Researcher: The target is the sulfurtransferase complex subunit TusC from a Gammaproteobacteria bacterium: MANQMQKDENQKILTFVSRTAPYGSNRPQLCLDAALAAAVFGQDVNLVFLGDGVLQLIKDQAPQAISSKPLSSTLETLDLYGIKNIYIDQDSMTKNHLLAEDLVLDGRPAGKEVLSELFENSSAVFNL

The starting binder is an antibody Fv: VH: EVQLVQSGAEVKKPGSSVKVSCKASGYTFSDSLISWVRQAPGQGLEWMGVIRLSKDRTNYAQKFQGRVTITADESTSTAYMELSSLRSEDTAVYYCARADLSYYSVLDYWGQGTLVTVSS VL: NFMLTQPHSVSESPGKTVTISCTRSSGRILADYVQWYQQRPGSAPTTVIYENSKRPSGVPDRFSGSIDSSSNSASLTISGLKTEDEADYYCQSNENLSTHFVFGGGTKLTVL

A model of the two together, with the target as the first chain:
């Protein structure tokens, strides 16, 4: 109890929620850039893929389909830049008939209860 | 109504193979997973493997890797499980069970089971 | 990869309440949904709880499921026990959004 209260005062937990499909906007890249910047400045970063955001994570699905190289490269290197807490909304995955085997990275599955706990424990939540 | 109907009981010799069928009806076969689960006499449920029909992709329990092959024929809405190099400890009831991809972790319909007896 | 541990057996009198536990050995119980199956002698399993606490149509509301994150476990609770509830009960989960199914060892419920 006492250690947890001290940790919360000395260390910020910032949660970035990525909700946007990978095509038609730069919001997915902006979310990653914000999360990476926070990690570089020493914050604890959670990155959460929700809703259409889970579509960013899909491996190449067709011969002509080419993922954006900047987005794909950034996603595959998140661990190298200090983002180790990556969560993937389980309900959004099932609605899109996606399984872990379909994704370019390994993330922690997050159901409703895990997401609620994650958001409650965050110092700030950024919906991007 | 969703139904999974399995092939009949089999008696096999050690070292041989068995192929159990599971015919599905009452739903769109390709929108599902078919999992295979066995149960030795007096024992618990043991997951063997699964086929994801829309992707024709399989995932096997490590214990059975190299001995089990799960296939499907979409034209007949039938899944198959073949277990090779049979031993006496493979004597069990073999079940097929379905999961809808929208609830992929839930085995909501089960076949009636197929007893496979391995004896000399 | 993880294991799900259940008690081997539980017993209780008709009309009473029983709770069957399902403890996850590694990773958080909350990470993956938990299902519960009932298997009567000579029959295939049937689902009594899915996605931690939901009941399929036709399952009486005296069956309930819950999660206790502090003990890293799921529980099946059966109230108003009836003799027809005598069966084996299995918890099940999947590994990390995968098609890898993990079953608990099963619990024999005896209704005395």
């Amino acid at each position: 109890m006492a250690n947890q209260m001290q940790k919360d005062e000395n260390q910020k937990i910032l949660t970035f929620v990525s909700r946007t499909a990978p095509y038609g906007s730069n919001r997915p890249q902006l979310c990653l850039d914000a999360a990476l910047a926070a990690a570089v400045f020493g914050q604890d970063v959670n990155l959460v893929f929700l809703g259409d955001g889970v579509l960013q994570l899909i491996k190449d699905q067709a011969p002509q389909a080419i993922s954006s190289k900047p987005l794909s490269s950034t996603l595959e290197t998140l661990d190298l830049y200090g983002i180790k807490n990556i969560y993937i909304d389980q309900d959004s995955m099932t609605k899109n008939h996606l399984l872990a085997e379909d994704l370019v990275l390994d993330g922690r599955p997050a159901g409703k209860e895990v997401l609620s706990e994650l958001f409650e424990n965050s110092s700030a939540v950024f919906n991007l | 109504e969703v139904q999974l109907v399995q092939s009949g009981a089999e008696v096999k010799k050690p070292g041989s193979s068995v192929k159990v069928s599971c015919k599905a009806s009452g739903y769109t076969f390709s929108d599902s997973l078919i999992s295979w689960v066995r149960q030795a006499p007096g024992q618990g449920l043991e997951w063997m493997g699964v086929i994801r029909l829309s992707k024709d992709r399989t995932n096997y329990a490590q214990k059975f890797q190299g001995r089990v092959t799960i296939t499907a024929d979409e034209s007949t809405s039938t899944a198959y499980m073949e277990l090779s190099s049979l031993r006496s400890e493979d004597t069990a009831v073999y079940y097929c069970a379905r999961a809808d991809l929208s609830y992929y972790s839930v085995l909501d319909y089960w076949g009636q089971g197929t007893l496979v007896t391995v004896s000399s | 990869n993880f294991m799900l541990t259940q008690p081997h057996s539980v017993s209780e009198s008709p009309g009473k309440t029983v709770t069957i536990s399902c403890t996850r050995s590694s990773g958080r119980i909350l990470a993956d949904y938990v299902q519960w199956y009932q298997q009567r002698p000579g029959s295939a399993p049937t689902t009594v709880i899915y996605e931690n606490s939901k009941r399929p149509s036709g399952v009486p509301d005296r069956f309930s499921g819950s999660i206790d994150s502090s003990s890293n476990s799921a529980s099946l609770t059966i109230s108003g026990l009836k003799t027809e509830d005598e069966a084996d009960y299995y918890c099940q989960s999947n590994e990390n959004l995968s098609t890898h199914f993990v079953f608990g060892g099963g619990t024999k419920l005896t209704v005395l």

Where do they meet?

Modeller: All structures and binding effects here are computed, not measured. H: and L: mark the binder's heavy and light chains, target residues have no prefix, and numbering is sequential along each chain rather than by an antibody scheme.

The heavy chain meets the target's His97 to Leu99 loop, and H:Arg52 forms salt bridges with Glu101 and Asp102 in the adjoining helix. CDR-L3 reaches a largely hydrophobic patch of Ile88, Gln90, Met93, Ala100 and Pro109. CDR-L1 touches helical residues Gln90, Asp91, Glu113 and Glu117. Each variant is compared with the reference, the best design so far.

Researcher: What does glutamate in place of H:Ser102, in CDR-H3, do?

Modeller: It is predicted to destabilize the complex. The serine hydrogen-bonds to His97, whereas the glutamate cannot be placed reliably. A longer, charged side chain may fit poorly against this loop.

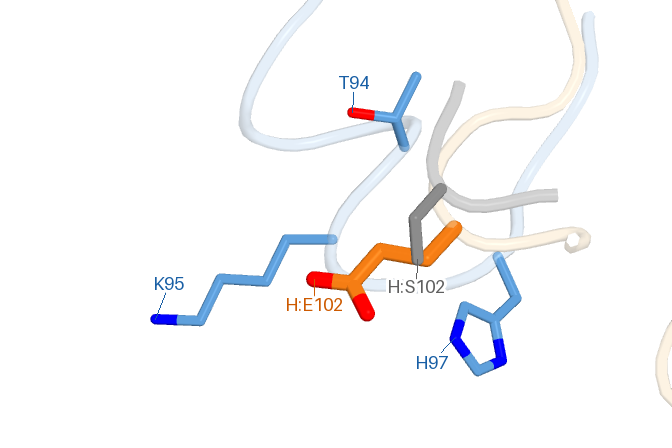
Glutamate (orange) in place of H:Ser102 (gray), with target residues Thr94, Lys95 and His97 in blue. Here and below, any dashes link polar atoms that lie close in one sampled model; a bond that most other predictions lack is treated as absent in the text.

Researcher: And leucine in place of L:Tyr33, in CDR-L1?

Modeller: That variant scores far below the reference. Tyrosine rests against Gln90 and hydrogen-bonds to Asp91. Leucine's position is uncertain, but its side chain cannot make that bond, which plausibly contributes to the loss.

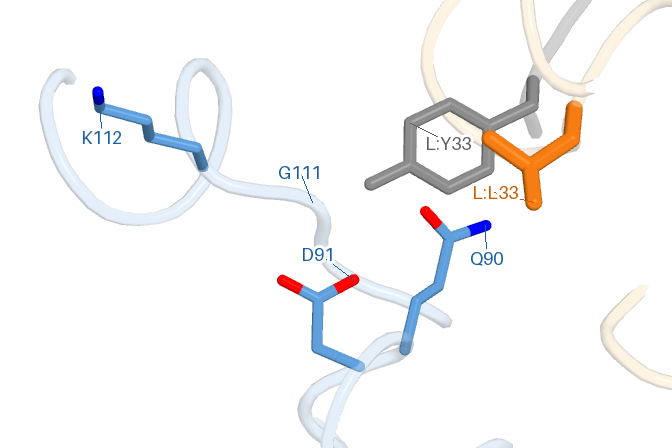
Leucine in place of L:Tyr33, near target Gln90 and Asp91.

Researcher: What about glutamate in place of H:Tyr104, in CDR-H3?

Modeller: It gives a much poorer predicted binder. The tyrosine lies against Thr94 and Leu99, and no dependable arrangement emerges for glutamate. I infer that a charge is costly where the ring covers nonpolar surface.

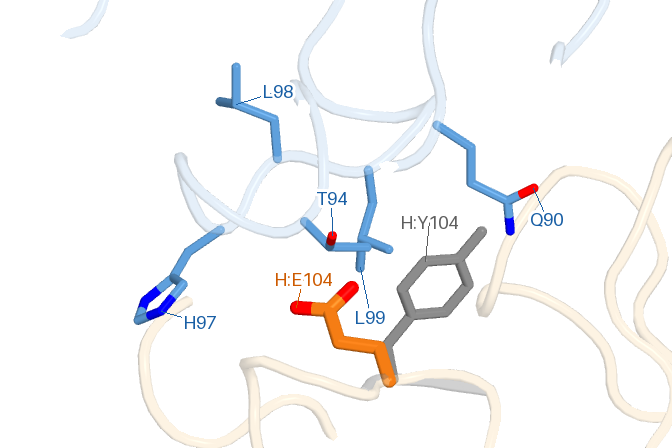
Glutamate in place of H:Tyr104, overlaid on the earlier design's pose, with target Thr94, His97 and Leu99.

Researcher: How does phenylalanine in place of L:Thr99, in CDR-L3, fare?

Modeller: It is predicted to destabilize the complex greatly. Threonine touches the target's Leu99, while the phenylalanine's contacts are unresolved. Leu99 is a hydrophobic partner, but there may be too little room for a ring here.

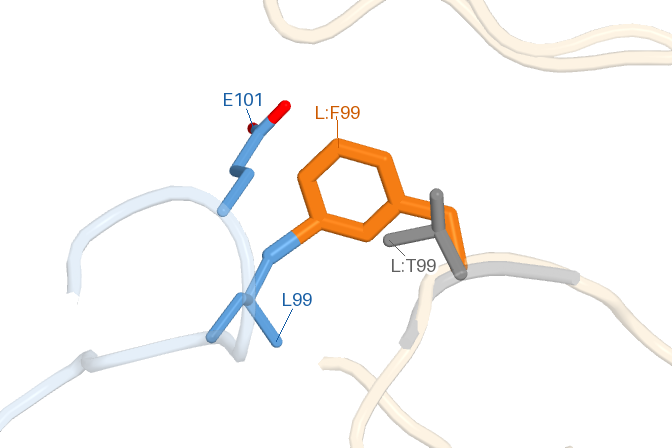
Phenylalanine in place of L:Thr99, with target Leu99 and Glu101.

Researcher: What happens with tryptophan in place of L:Tyr33?

Modeller: It scores below the reference, which is still the starting design. The prediction offers no trustworthy geometry to replace tyrosine's contacts with Gln90 and Asp91. Aromatic character alone seems insufficient, and a polar group positioned to reach Asp91 may matter more.

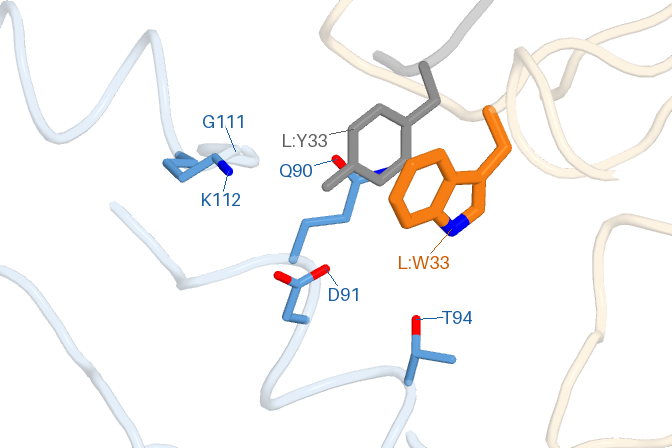
Tryptophan in place of L:Tyr33, with target Gln90, Asp91 and Thr94.

Researcher: And methionine in place of L:Asp32, in CDR-L1?

Modeller: This is a better predicted binder and becomes the reference. Aspartate only grazes Pro109, whereas methionine settles against both Pro109 and Gln90. A flexible, nonpolar side chain probably suits the proline ring better than a carboxylate does.

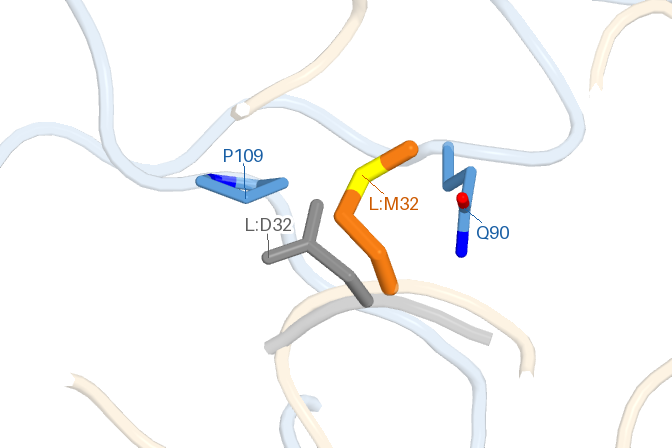
Methionine in place of L:Asp32, beside target Gln90 and Pro109.

Researcher: What about phenylalanine in place of L:Leu97, in CDR-L3?

Modeller: The mutation is predicted to stabilize the complex and is carried forward. Phenylalanine keeps leucine's contacts with Ile88, Gln90, Met93, Ala100 and Pro109, along with the backbone-to-backbone hydrogen bond to Ala100. In this prediction it also reaches Leu99, although L:Met32 loses touch with Gln90. The larger ring probably fills the patch more fully.

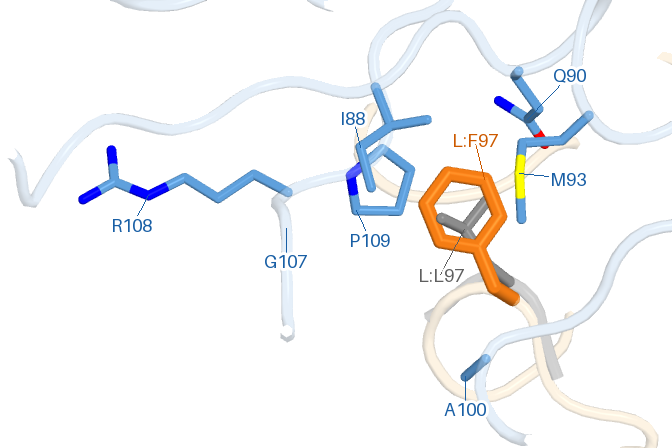
Phenylalanine in place of L:Leu97, among target Ile88, Gln90, Met93, Ala100 and Pro109.

Researcher: How does arginine in place of L:Tyr33 fare?

Modeller: It scores above the reference and is kept. Arginine still lies against Gln90, now hydrogen-bonds to it, and replaces the hydrogen bond to Asp91 with a salt bridge. The backbone of L:Ala31 also gains a hydrogen bond to Gln90. Together with the leucine and tryptophan results, this suggests that the position rewards a good partner for Asp91.

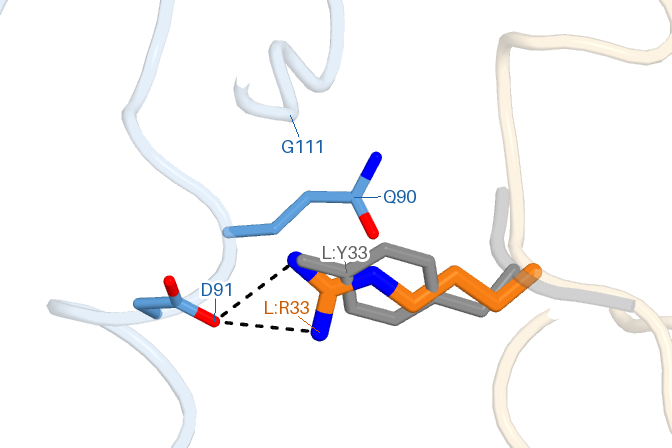
Arginine in place of L:Tyr33, with target Gln90, Asp91 and Gly111.

Researcher: And isoleucine in place of L:Ala31, in the same loop?

Modeller: That is a poorer predicted binder. Isoleucine reaches Pro109, but the backbone hydrogen bond to Gln90 disappears. The branched side chain may shift the loop, at a cost the new packing does not repay.

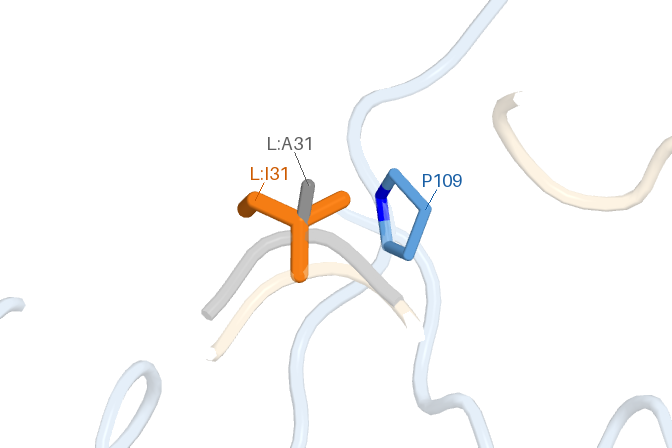
Isoleucine in place of L:Ala31, near target Pro109.

Researcher: What does methionine in place of L:Phe97 do?

Modeller: It is predicted to destabilize the complex. Methionine retains the backbone bond to Ala100 and contact with Ile88, Met93 and Pro109, but gives up packing against Gln90 and Ala100. L:Leu30 also loses contact with Val114. A slimmer side chain apparently covers the patch less well.

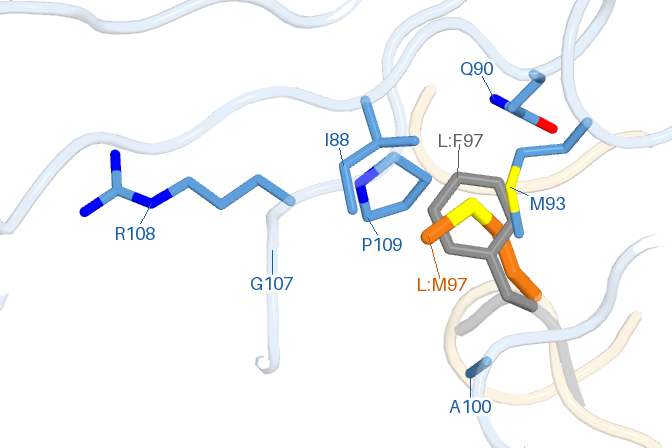
Methionine in place of L:Phe97, among target Ile88, Gln90, Met93, Ala100 and Pro109.

Researcher: What about alanine in place of H:Lys55, in CDR-H2?

Modeller: It scores about level with the reference, so lysine stays. The lysine only brushes Asp102, and alanine makes no lasting target contact, so there seems to be little to lose.

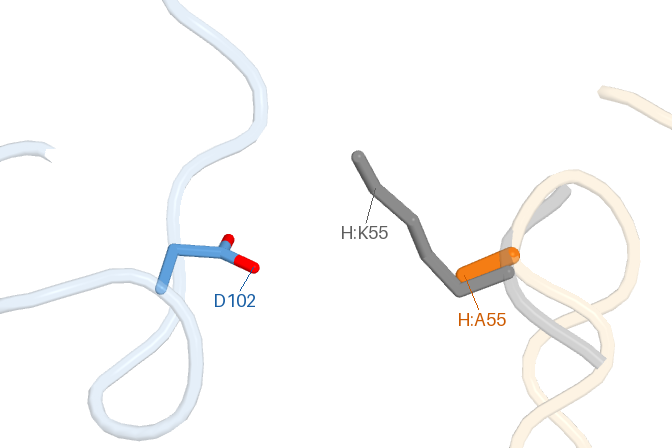
Alanine in place of H:Lys55, with target Asp102.

Researcher: And arginine in place of L:Phe97?

Modeller: The variant is a far poorer predicted binder. Phenylalanine sits against the hydrophobic patch, while arginine finds no reliable placement. Burying a charge among Ile88, Met93 and Pro109 is the likely difficulty.

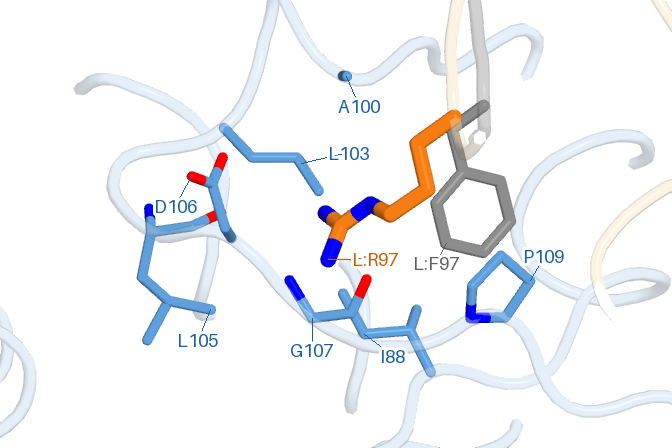
Arginine in place of L:Phe97, overlaid on the earlier design's pose, with target Ile88, Ala100 and Pro109.

Researcher: How does leucine in place of H:Tyr104 fare?

Modeller: Predicted binding is essentially unchanged, and tyrosine is retained. Leucine keeps the Leu99 contact but not the one with Thr94. Elsewhere, His97 trades its hydrogen bond with H:Ser102 for a backbone hydrogen bond with H:Leu101, and Leu99 touches L:Phe97 instead of L:Thr99. Given the glutamate result, nonpolar contact with Leu99 seems more important than the ring itself.

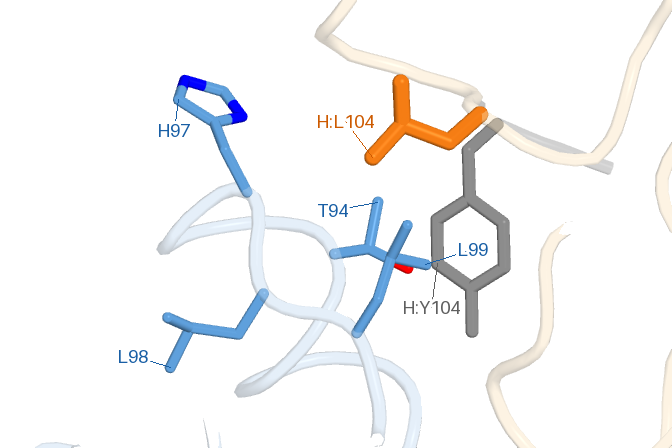
Leucine in place of H:Tyr104, with target Thr94, His97, Leu98 and Leu99.

Researcher: What happens with valine in place of L:Asn96, in CDR-L3?

Modeller: It scores far below the reference. Both residues touch Pro109, though with valine L:Met32 loses its own contact there. That hardly explains so large a drop. Valine's branching close to the backbone might disturb the loop.

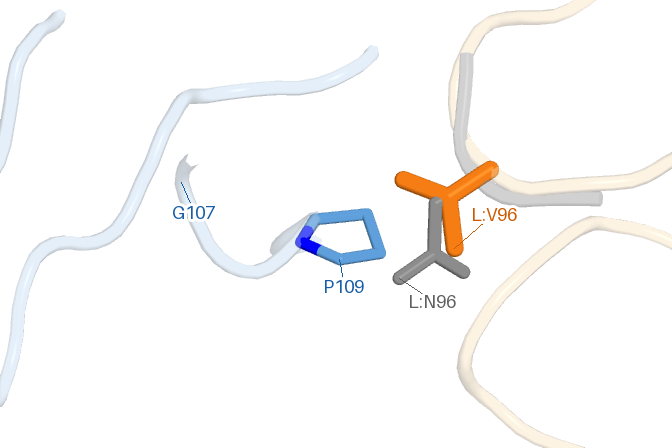
Valine in place of L:Asn96, near target Gly107 and Pro109.

Researcher: And leucine in place of H:Arg57, in CDR-H2?

Modeller: It makes a comparable predicted binder and is not adopted. Either side chain lies against Glu101, and with leucine H:Lys55 gains a salt bridge to Asp102. The charge at H:Arg57 appears dispensable, perhaps because the lysine compensates.

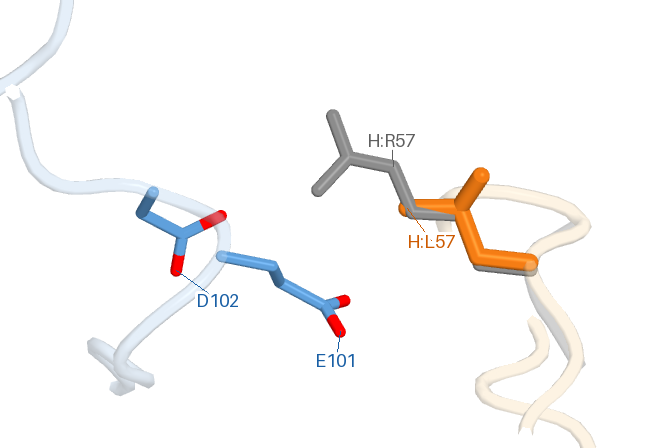
Leucine in place of H:Arg57, beside target Glu101 and Asp102.

Researcher: What does tyrosine in place of H:Ser105, in CDR-H3, do?

Modeller: It is predicted to stabilize the complex, making this variant the reference. Serine has no persistent target contact, whereas tyrosine reaches Leu99. His97 gains a backbone hydrogen bond with H:Leu101 and loses its bond with H:Ser102, while H:Tyr104 exchanges contact with Thr94 for His97. L:Glu51 also comes near Asp91, a potentially repulsive pairing. The added cover on Leu99 may outweigh the costs, but the rearrangement makes the cause uncertain.

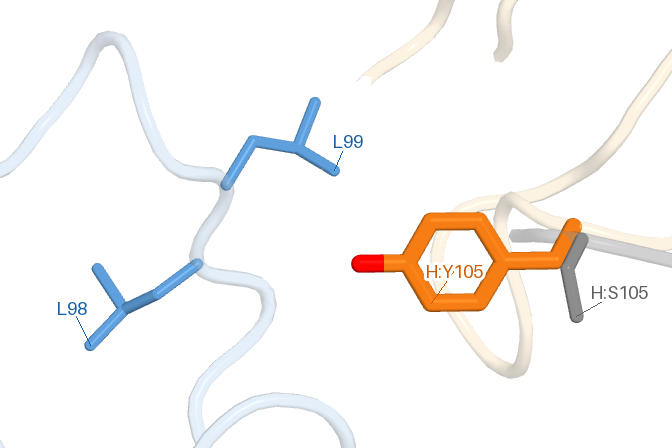
Tyrosine in place of H:Ser105, with target Leu98 and Leu99.

Researcher: What about serine in place of L:Asn96?

Modeller: It scores roughly the same as the reference, so asparagine stays. Serine preserves the Pro109 contact, and H:Arg57 gains a salt bridge with Glu101. Set beside valine, this suggests that the position prefers a small polar residue.

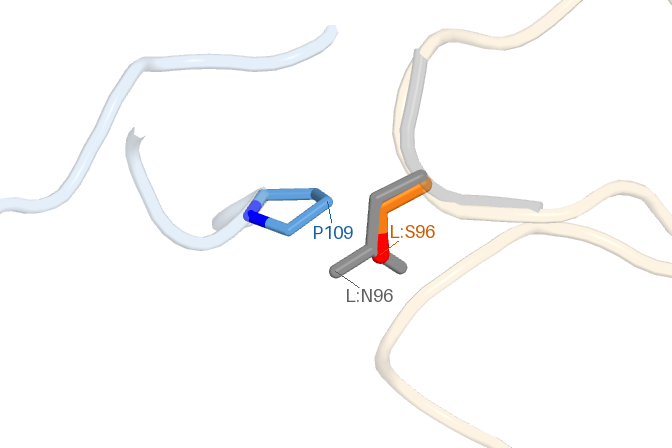
Serine in place of L:Asn96, beside target Pro109.

Researcher: Which design is best overall?

Modeller: The one combining methionine in place of L:Asp32, arginine in place of L:Tyr33, phenylalanine in place of L:Leu97 and tyrosine in place of H:Ser105. It is a far better predicted binder than the starting design, and its interface is modelled with confidence.

Its sequence is: VH: EVQLVQSGAEVKKPGSSVKVSCKASGYTFSDSLISWVRQAPGQGLEWMGVIRLSKDRTNYAQKFQGRVTITADESTSTAYMELSSLRSEDTAVYYCARADLSYYYVLDYWGQGTLVTVSS VL: NFMLTQPHSVSESPGKTVTISCTRSSGRILAMRVQWYQQRPGSAPTTVIYENSKRPSGVPDRFSGSIDSSSNSASLTISGLKTEDEADYYCQSNENFSTHFVFGGGTKLTVL

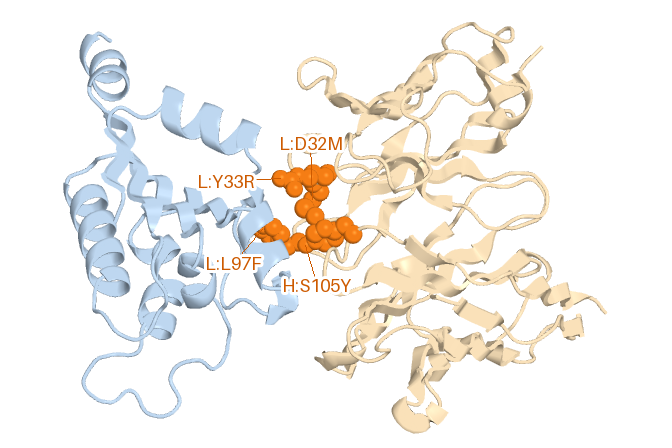
The whole final complex, with the target pale blue, the binder pale orange and side chains that differ from the start as orange spheres.

Researcher: What does this target want from a binder?

Modeller: On the light chain, the predictions favor a large hydrophobic ring at L:97, covering the patch around Ile88, Met93 and Pro109 while its backbone bonds to Ala100. They also favor a positive partner for Asp91 at L:33, a flexible nonpolar side chain against Pro109 at L:32, a small residue at L:31 and a small polar one at L:96.

On the heavy chain, they favor nonpolar contact with Leu99, from tyrosine or leucine at H:104 and tyrosine at H:105. H:55 and H:57 tolerate the mutations tried. The salt bridges from H:Arg52 to Glu101 and Asp102, and from L:Arg28 to Glu117, appear in both the starting and final models, though no variant tests them.

The predictions argue against arginine at L:97, glutamate at H:102 or H:104, leucine or tryptophan at L:33, branched hydrophobic residues at L:31 or L:96, and a bulky ring at L:99.